# Nanobody substitutions at the surface of a DUF4158 protein

A loop phenylalanine, beside a patch of helical leucines and flanked by arginines, marks the binding site on this target, a DUF4158 domain-containing protein from Streptomyces. The binder is a nanobody that meets the site with all three CDRs and part of its framework. However plausible they look, the structures and binding effects described here are computed, and none is measured.

Target sequence: MARTPLDLDELVEHWTLLKDEQALVSGKRGATRLGLAVLLKFYTQYGRFPRNRAELPGEAVEFVARSVQVPASELWVRWSAGRRRCTGRGR

Starting nanobody: QVQLQESGGGLVQPGGSLRLSCIASGRTDEVDLMGWFRQVPGKERTFVSGIIVDYDTTYYVNSVKGRFTISRDRAKNTVYLQMNSLKPEDTAVYYCAAFDVEGFEWYWGQGTQVTVSS

Residues are numbered sequentially along each chain rather than by an antibody convention. Each mutant is built on and compared with the reference, meaning the best design so far, which is initially the starting nanobody.

1. After Phe104Tyr, the binder is predicted to bind far more loosely. In the reference, this CDR3 phenylalanine lies against the target's Trp79 and its loop from Pro50 to Arg53. The tyrosine mutant cannot be placed reliably, so there are no new contacts to read. One possibility is that the added hydroxyl finds neither room nor a hydrogen-bond partner.

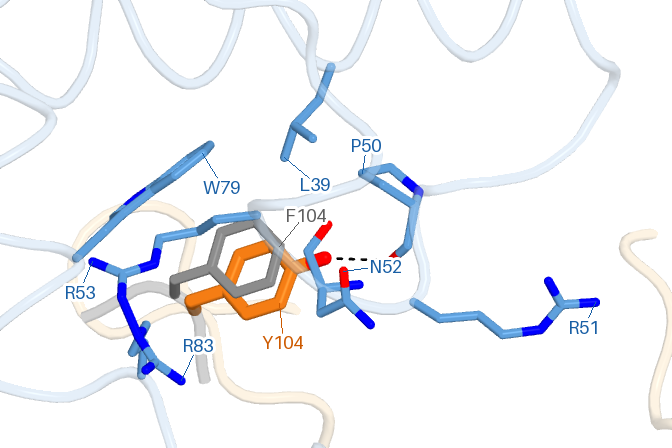
Phe104Tyr near target Pro50, Arg53 and Trp79, with the old side chain in gray, the new one in orange and target residues in blue. Each close-up shows one of several predicted models, with close polar atoms joined by dashes; only those that persist from model to model count as bonds in the text.

2. With Tyr55Thr in place, the binder is expected to hold the target about as before. The CDR2 tyrosine rests on target Leu24 and hydrogen-bonds to its backbone, whereas threonine touches target Gly27. Binder Val101 also picks up target Leu36. Either the tyrosine's contacts are worth little or the new ones offset their loss, and the reference stays.

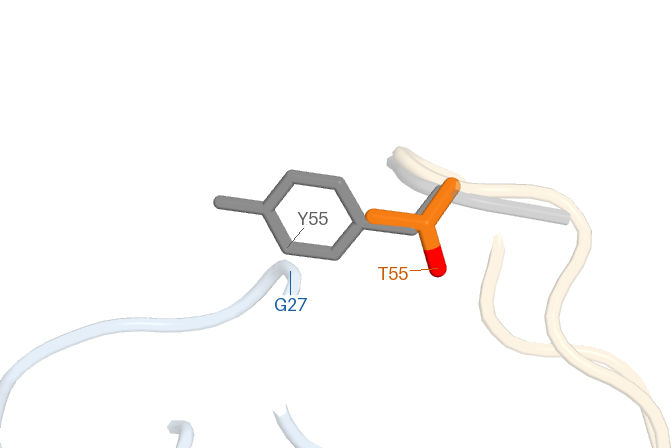
Tyr55Thr beside target Gly27, with the old binder laid onto the new pose.

3. The modelled complex with the Tyr59Phe mutant is about as tight as the reference. Without its hydroxyl, this CDR2 ring still meets target Leu40 and Tyr43 but loses Phe49. Elsewhere, binder Val101 gains target Leu36 and binder Phe104 gains target Leu56. The hydroxyl seems dispensable, but removing it brings no advantage, so tyrosine remains.

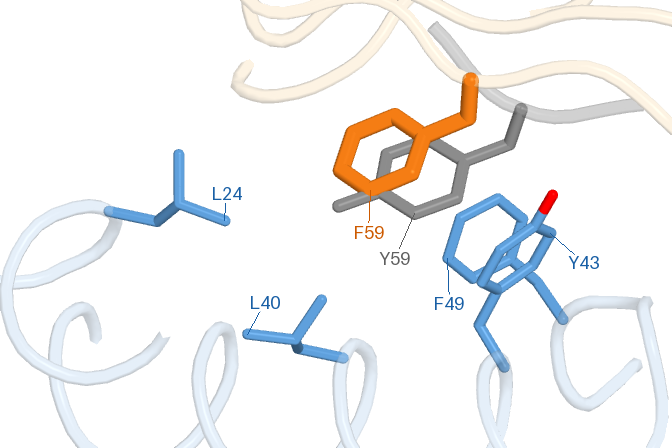
Tyr59Phe among target Leu24, Leu40, Tyr43 and Phe49.

4. Swapped into the reference, Phe104Ala impairs predicted binding. Alanine still touches target Trp79 but cannot reach the loop from Pro50 to Arg53, and binder Glu102 loses its packing against target Thr32. A methyl group probably leaves too much of the ring's space empty. Phenylalanine stays.

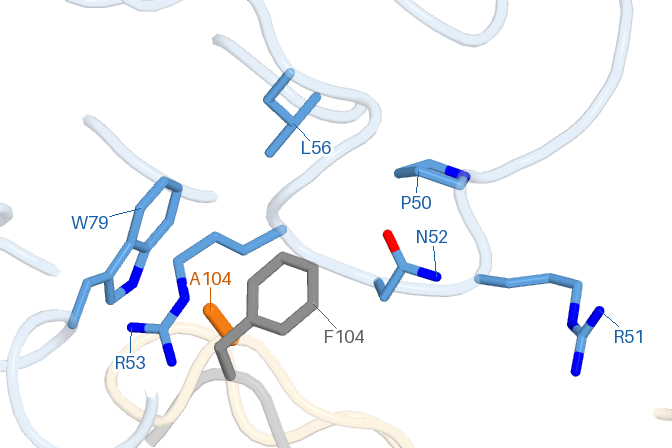
Phe104Ala with target Pro50 to Arg53, Leu56 and Trp79.

5. Ile52Leu/Thr57Arg: a far better binder by prediction, and the new reference. Both positions lie in CDR2. Isoleucine only grazes target Leu24, Leu36 and Leu40, while leucine, branching one carbon farther out, settles against Leu24. Arginine trades threonine's contact with that same leucine for a salt bridge to target Asp20. The rest of the interface adjusts: binder Glu44, Val101 and Phe104 gain packing against target Arg51, Leu36 and Gly35, respectively, while Val101 loses its backbone hydrogen bond to target Trp79 and Phe104 leaves target Asn52. A closer hydrophobic fit and a new charge pair are both plausible causes, but their contributions cannot be separated here.

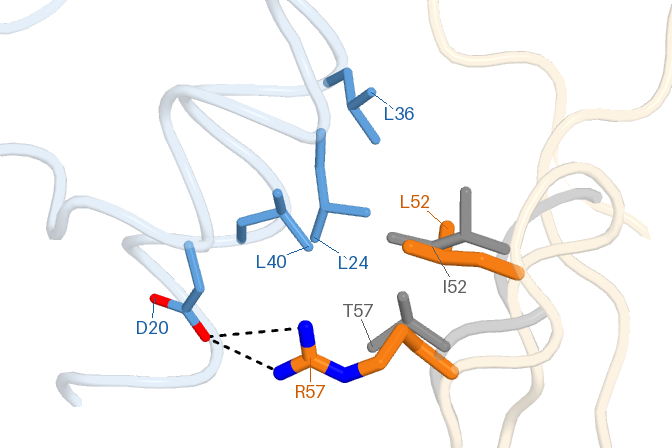
Ile52Leu/Thr57Arg with target Asp20, Leu24, Leu36 and Leu40.

6. After Gly103Tyr, the binder is predicted to bind more tightly, and the substitution is carried forward. The CDR3 glycine makes only glancing contact with target Arg53 and Trp79. Tyrosine lies against target Arg78 and Arg83, and a backbone hydrogen bond now links it to Arg53. Aromatic rings pair well with arginine's flat guanidinium group and aliphatic stem, which may be why this basic edge of the site suits one.

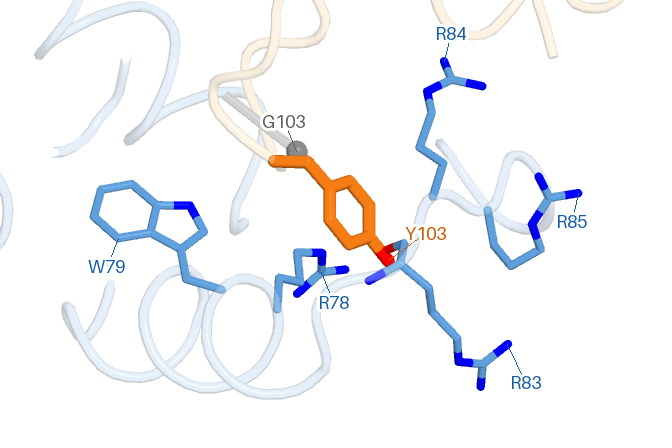
Gly103Tyr with target Arg78, Trp79 and Arg83 to Arg85.

7. With Leu33Val in place, the binder holds the target more tightly in the model, and this mutant becomes the reference. The CDR1 residue touches target Phe49, the loop phenylalanine, both before and after, so the contacts do not explain the gain. A shorter side chain may simply fit there with less strain.

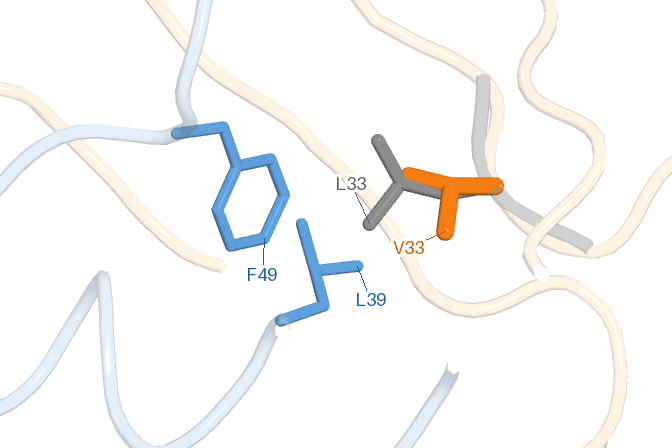
Leu33Val beside target Leu39 and Phe49.

8. The complex with the Tyr55Arg mutant is computed to be about as tight as the reference, which stands. Arginine still leans on target Leu24, and its hydrogen bond goes to the backbone of target Ala23 instead of Leu24. A long aliphatic stem with a polar tip can apparently do much the same job as tyrosine.

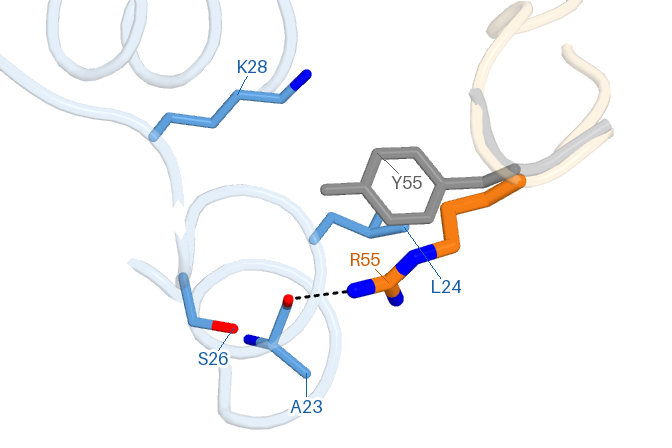
Tyr55Arg with target Ala23, Leu24, Ser26 and Lys28.

9. Introduced into the reference, Phe99Leu/Glu102Ala leaves predicted binding essentially unaltered, and neither CDR3 substitution is kept. Leucine scarcely reaches target Leu39, on which the phenylalanine rests. Alanine retains contact with target Ala31 and a backbone hydrogen bond with Trp79, but gives up glutamate's contacts with target Thr32 and Arg78, including a hydrogen bond and a salt bridge. Binder Leu52 also slips off target Leu24. In possible compensation, target Arg53 gains a main-chain hydrogen bond with binder Phe104 and packing from binder Glu105.

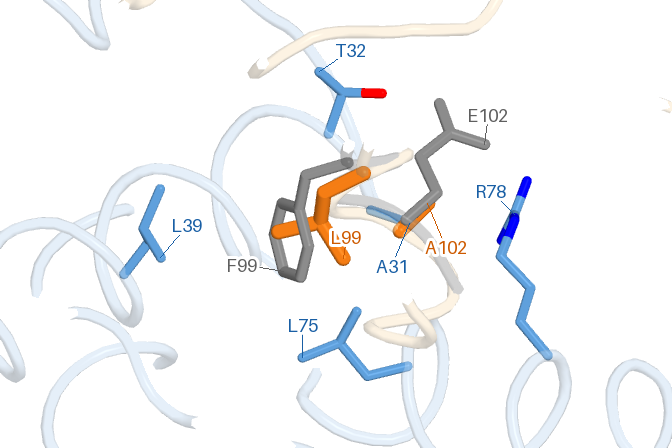
Phe99Leu/Glu102Ala with target Ala31, Thr32, Leu39 and Arg78.

10. Tyr55Thr/Glu102Ala: no appreciable change in computed binding, and no change of reference. Threonine stays against target Leu24 but lacks tyrosine's hydrogen bond and its contact with target Lys28. Alanine again keeps target Ala31 and Trp79 while losing Thr32 and Arg78. Since the glutamate has now been removed in two settings without a net penalty, its polar contacts may do little more than repay the cost of stripping water from a carboxylate.

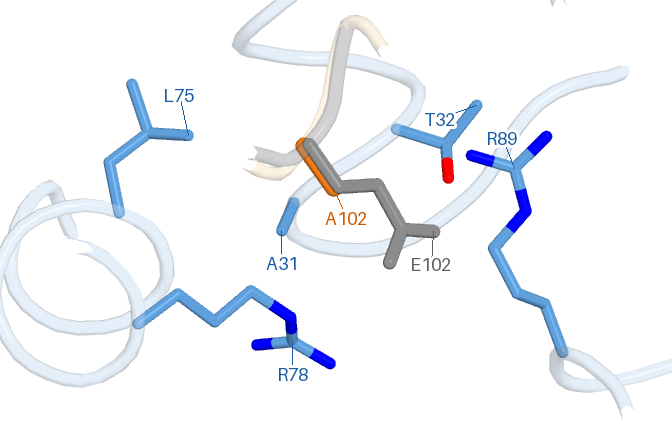
Glu102Ala with target Ala31, Thr32, Leu75 and Arg78.

11. After Arg57Asn, the binder is expected to bind much as before, so arginine remains. The salt bridge to target Asp20 disappears, and asparagine takes up contact with target Leu24 as binder Leu52 loses it. The bridge therefore looks replaceable in this background. That cautions against crediting it alone for the gain from Ile52Leu/Thr57Arg, though it does not prove the leucine responsible.

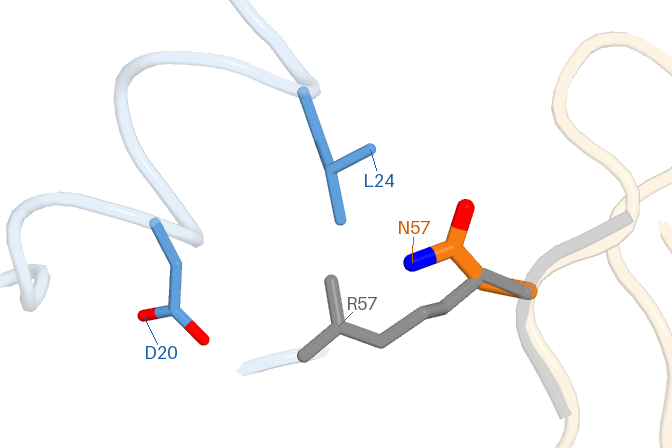
Arg57Asn beside target Asp20 and Leu24.

12. With Glu105Asp in place, modelled binding is about the same, and the reference holds. The CDR3 glutamate forms a salt bridge with target Arg53, while aspartate, one methylene shorter, finds no lasting partner on the target. Binder Leu52 again loses target Leu24. This charge pair, too, appears to contribute little on balance.

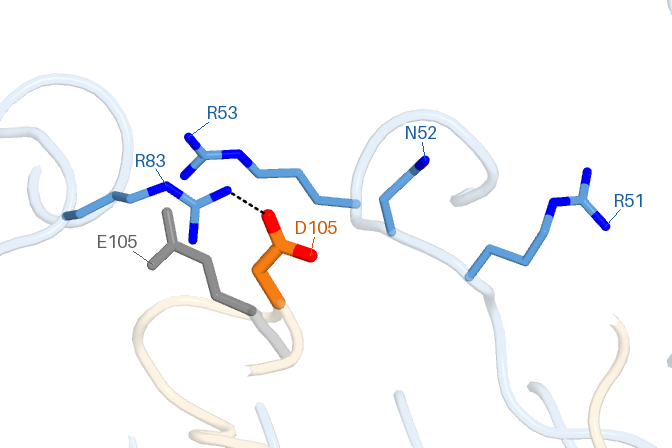
Glu105Asp with target Arg51, Asn52, Arg53 and Arg83.

13. The predicted complex with the Val33Ile/Glu105Tyr mutant is less tight than the reference, and both substitutions are dropped. Isoleucine keeps target Phe49 and adds Leu39. Tyrosine exchanges the salt bridge to target Arg53 for packing and a hydrogen bond with Arg83. Meanwhile, binder Tyr103 loses its backbone hydrogen bond with target Arg53, and binder Tyr55 leaves target Lys28. Extra bulk at position 33 would fit the earlier preference for valine over leucine, but a disturbed CDR3 is just as credible a cause.

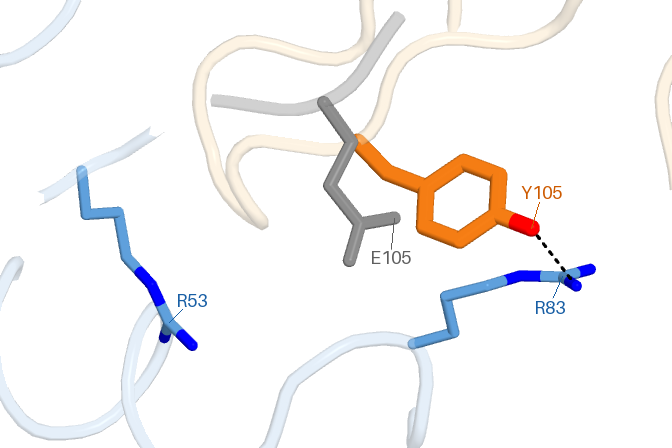
Glu105Tyr with target Arg53 and Arg83.

14. Swapped into the reference, Tyr55Asn makes no real difference to predicted binding and is not retained. Asparagine only brushes target Leu24, with neither the backbone hydrogen bond nor the contact with target Lys28, and binder Leu52 also comes away from Leu24. That so much can go unpenalized suggests position 55 bears little of the load.

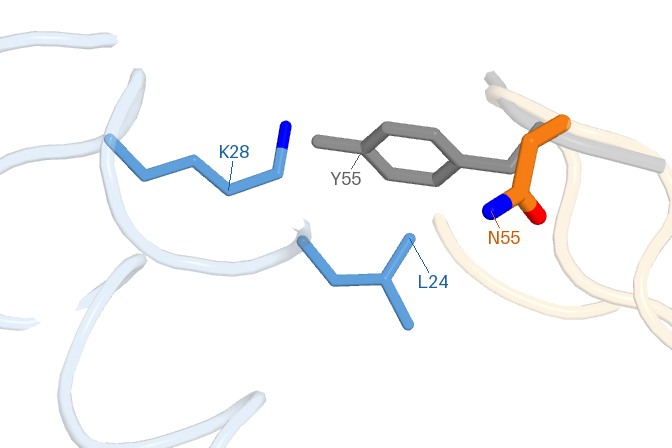
Tyr55Asn beside target Leu24 and Lys28.

15. Tyr55His: about the same predicted affinity, so the reference is unchanged. The smaller ring reproduces tyrosine's packing and backbone hydrogen bond at target Leu24, though not its contact with Lys28, and binder Leu52 gains target Leu40. Histidine preserves more than asparagine does yet fares no better, as one would expect at a permissive position.

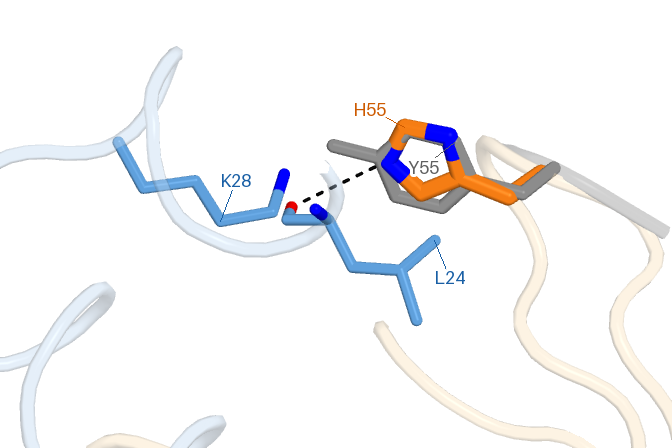
Tyr55His beside target Leu24 and Lys28.

16. After Asp32Val, the binder is computed to bind far more loosely, and aspartate stays. This CDR1 residue forms a salt bridge with target Lys28 in the starting design, but in the current reference it merely skims target Thr32. Valine gains contact with target Leu36, while binder Phe47 and Leu52 pick up target Tyr43 and Leu40, respectively. Against that, packing is lost between binder Glu44 and target Arg51, binder Tyr55 and target Lys28, and binder Tyr59 and target Leu40. The local contacts do not account for so large a penalty. Aspartate may support the shape of CDR1 or complement the target's positive charge, and the scattered changes hint that the whole binder shifts without it.

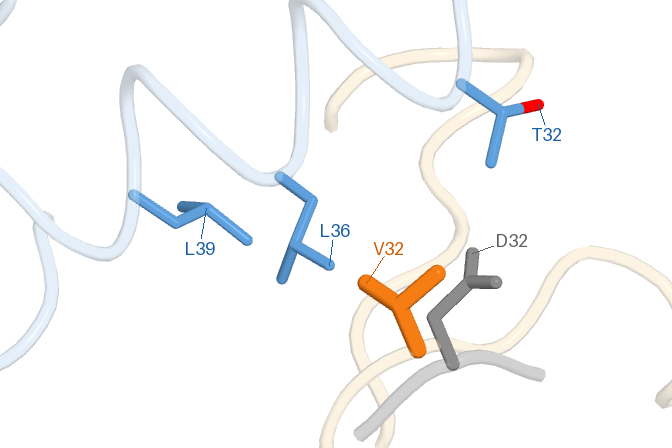
Asp32Val with target Thr32, Leu36 and Leu39.

17. With Tyr59Leu/Glu102Tyr in place, the binder is predicted to hold the target far more weakly, and the pair is discarded. Leucine retains target Tyr43 and Phe49 but loses Leu40, while binder Phe47 gains target Tyr43. The new tyrosine lies against target Ala31, Arg78 and Arg89, with a hydrogen bond to Arg78 replacing the salt bridge. It also forfeits the contacts with target Thr32 and the backbone hydrogen bond with Trp79. The tolerated Tyr59Phe keeps the Leu40 contact and the tolerated Glu102Ala keeps the Trp79 bond, so both losses are suspects, but neither substitution can be singled out.

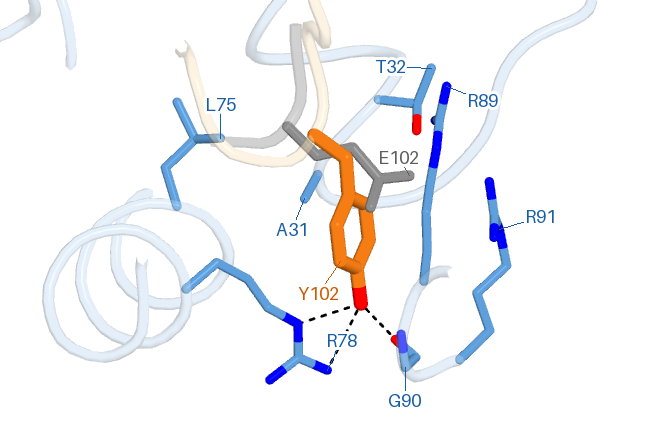
Glu102Tyr with target Ala31, Thr32, Arg78 and Arg89.

18. The modelled complex with the Phe104Met/Trp106Phe mutant is about as tight as the reference, which it does not replace. By now binder Phe104 sits in a pocket formed by target Gly35, Val38, Leu39, Pro50, Arg53, Leu56 and Trp79, of which methionine retains only Arg53 and Leu56. Farther along CDR3, tryptophan covers target Phe49 and Arg51 and hydrogen-bonds to the Pro50 backbone, whereas phenylalanine lies along Pro50 to Asn52 without that bond. Binder Leu52 loses target Leu24, but binder Phe99 gains target Phe49, and binder Glu30 and Asp100 form salt bridges with target Arg83. These gains may offset the losses. Methionine, being sizeable, flexible and nonpolar, may also suit the pocket better than alanine or tyrosine, although it is not tested alone.

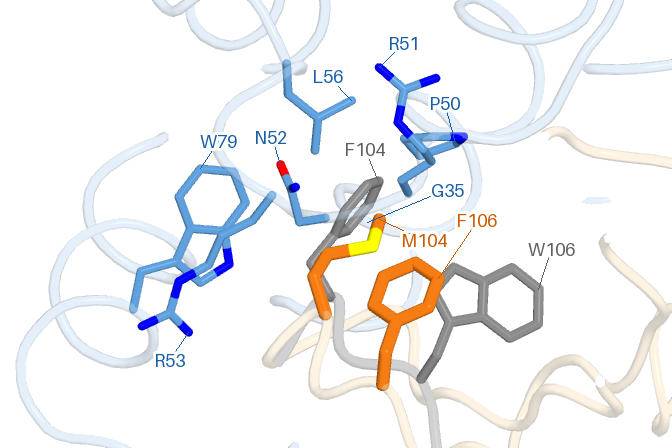
Phe104Met/Trp106Phe with target Gly35, Pro50 to Arg53, Leu56 and Trp79.

19. Introduced alone into the current reference, Tyr55Thr leaves expected binding about where it is, and tyrosine stays. Threonine touches target Leu24 without the backbone hydrogen bond or the contact with target Lys28. The outcome matches that in the starting design, and it suggests that Tyr55Thr/Glu102Ala combines two roughly neutral substitutions rather than a gain and a loss that cancel.

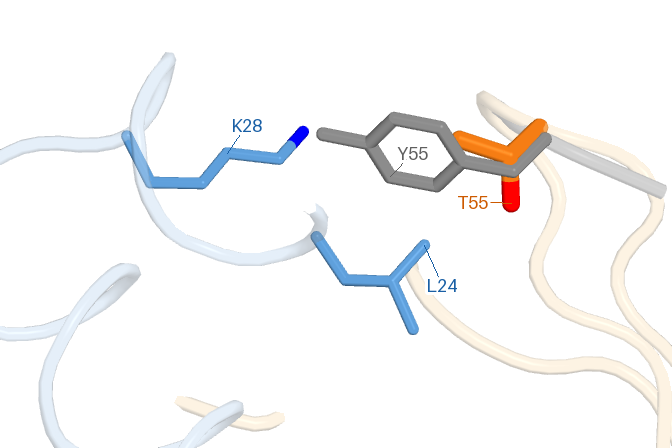
Tyr55Thr beside target Leu24 and Lys28.

The best design overall is mutant 7, which carries Leu33Val/Ile52Leu/Thr57Arg/Gly103Tyr. It is predicted to bind far better than the starting nanobody, and its interface is modelled with confidence.

Final sequence: QVQLQESGGGLVQPGGSLRLSCIASGRTDEVDVMGWFRQVPGKERTFVSGILVDYDRTYYVNSVKGRFTISRDRAKNTVYLQMNSLKPEDTAVYYCAAFDVEYFEWYWGQGTQVTVSS

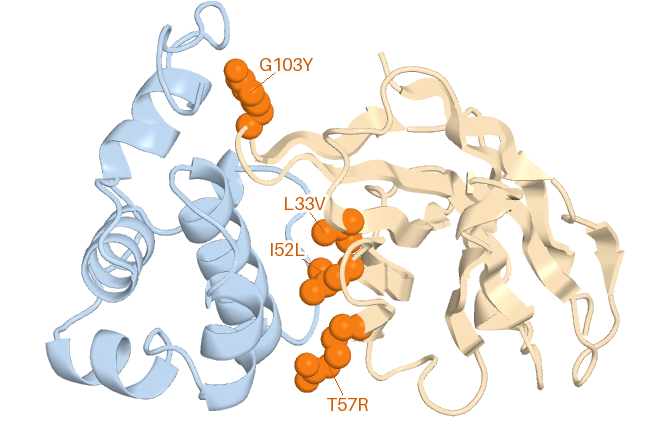
The whole final complex, with the target in pale blue, the binder in pale orange and the side chains that differ from the start as orange spheres.

Against this target, the predictions favor a well-fitted hydrophobic center. Binder position 104 does best with a large nonpolar side chain in the pocket by target Leu56 and Trp79, and binder position 33 prefers compact valine to leucine against target Phe49. Around these, the binder's aromatic residues at 47, 59, 99 and 106 cover Phe49 and the neighboring target helix, with tyrosine or phenylalanine serving at 59. The predictions also favor binder Tyr103, which in the final model lies against target Arg78 and hydrogen-bonds to Arg85. The largest gain comes from binder Leu52 and Arg57 together, facing target Leu24 and Asp20, although asparagine can stand in at 57.

The polar contacts are more forgiving. Binder position 55 accepts threonine, arginine, asparagine or histidine, and the salt bridges from binder positions 57, 102 and 105 can each be lost with little predicted effect. The substitutions to avoid are alanine or tyrosine at 104, valine in place of the binder's inconspicuous Asp32, and the combinations Val33Ile/Glu105Tyr and Tyr59Leu/Glu102Tyr.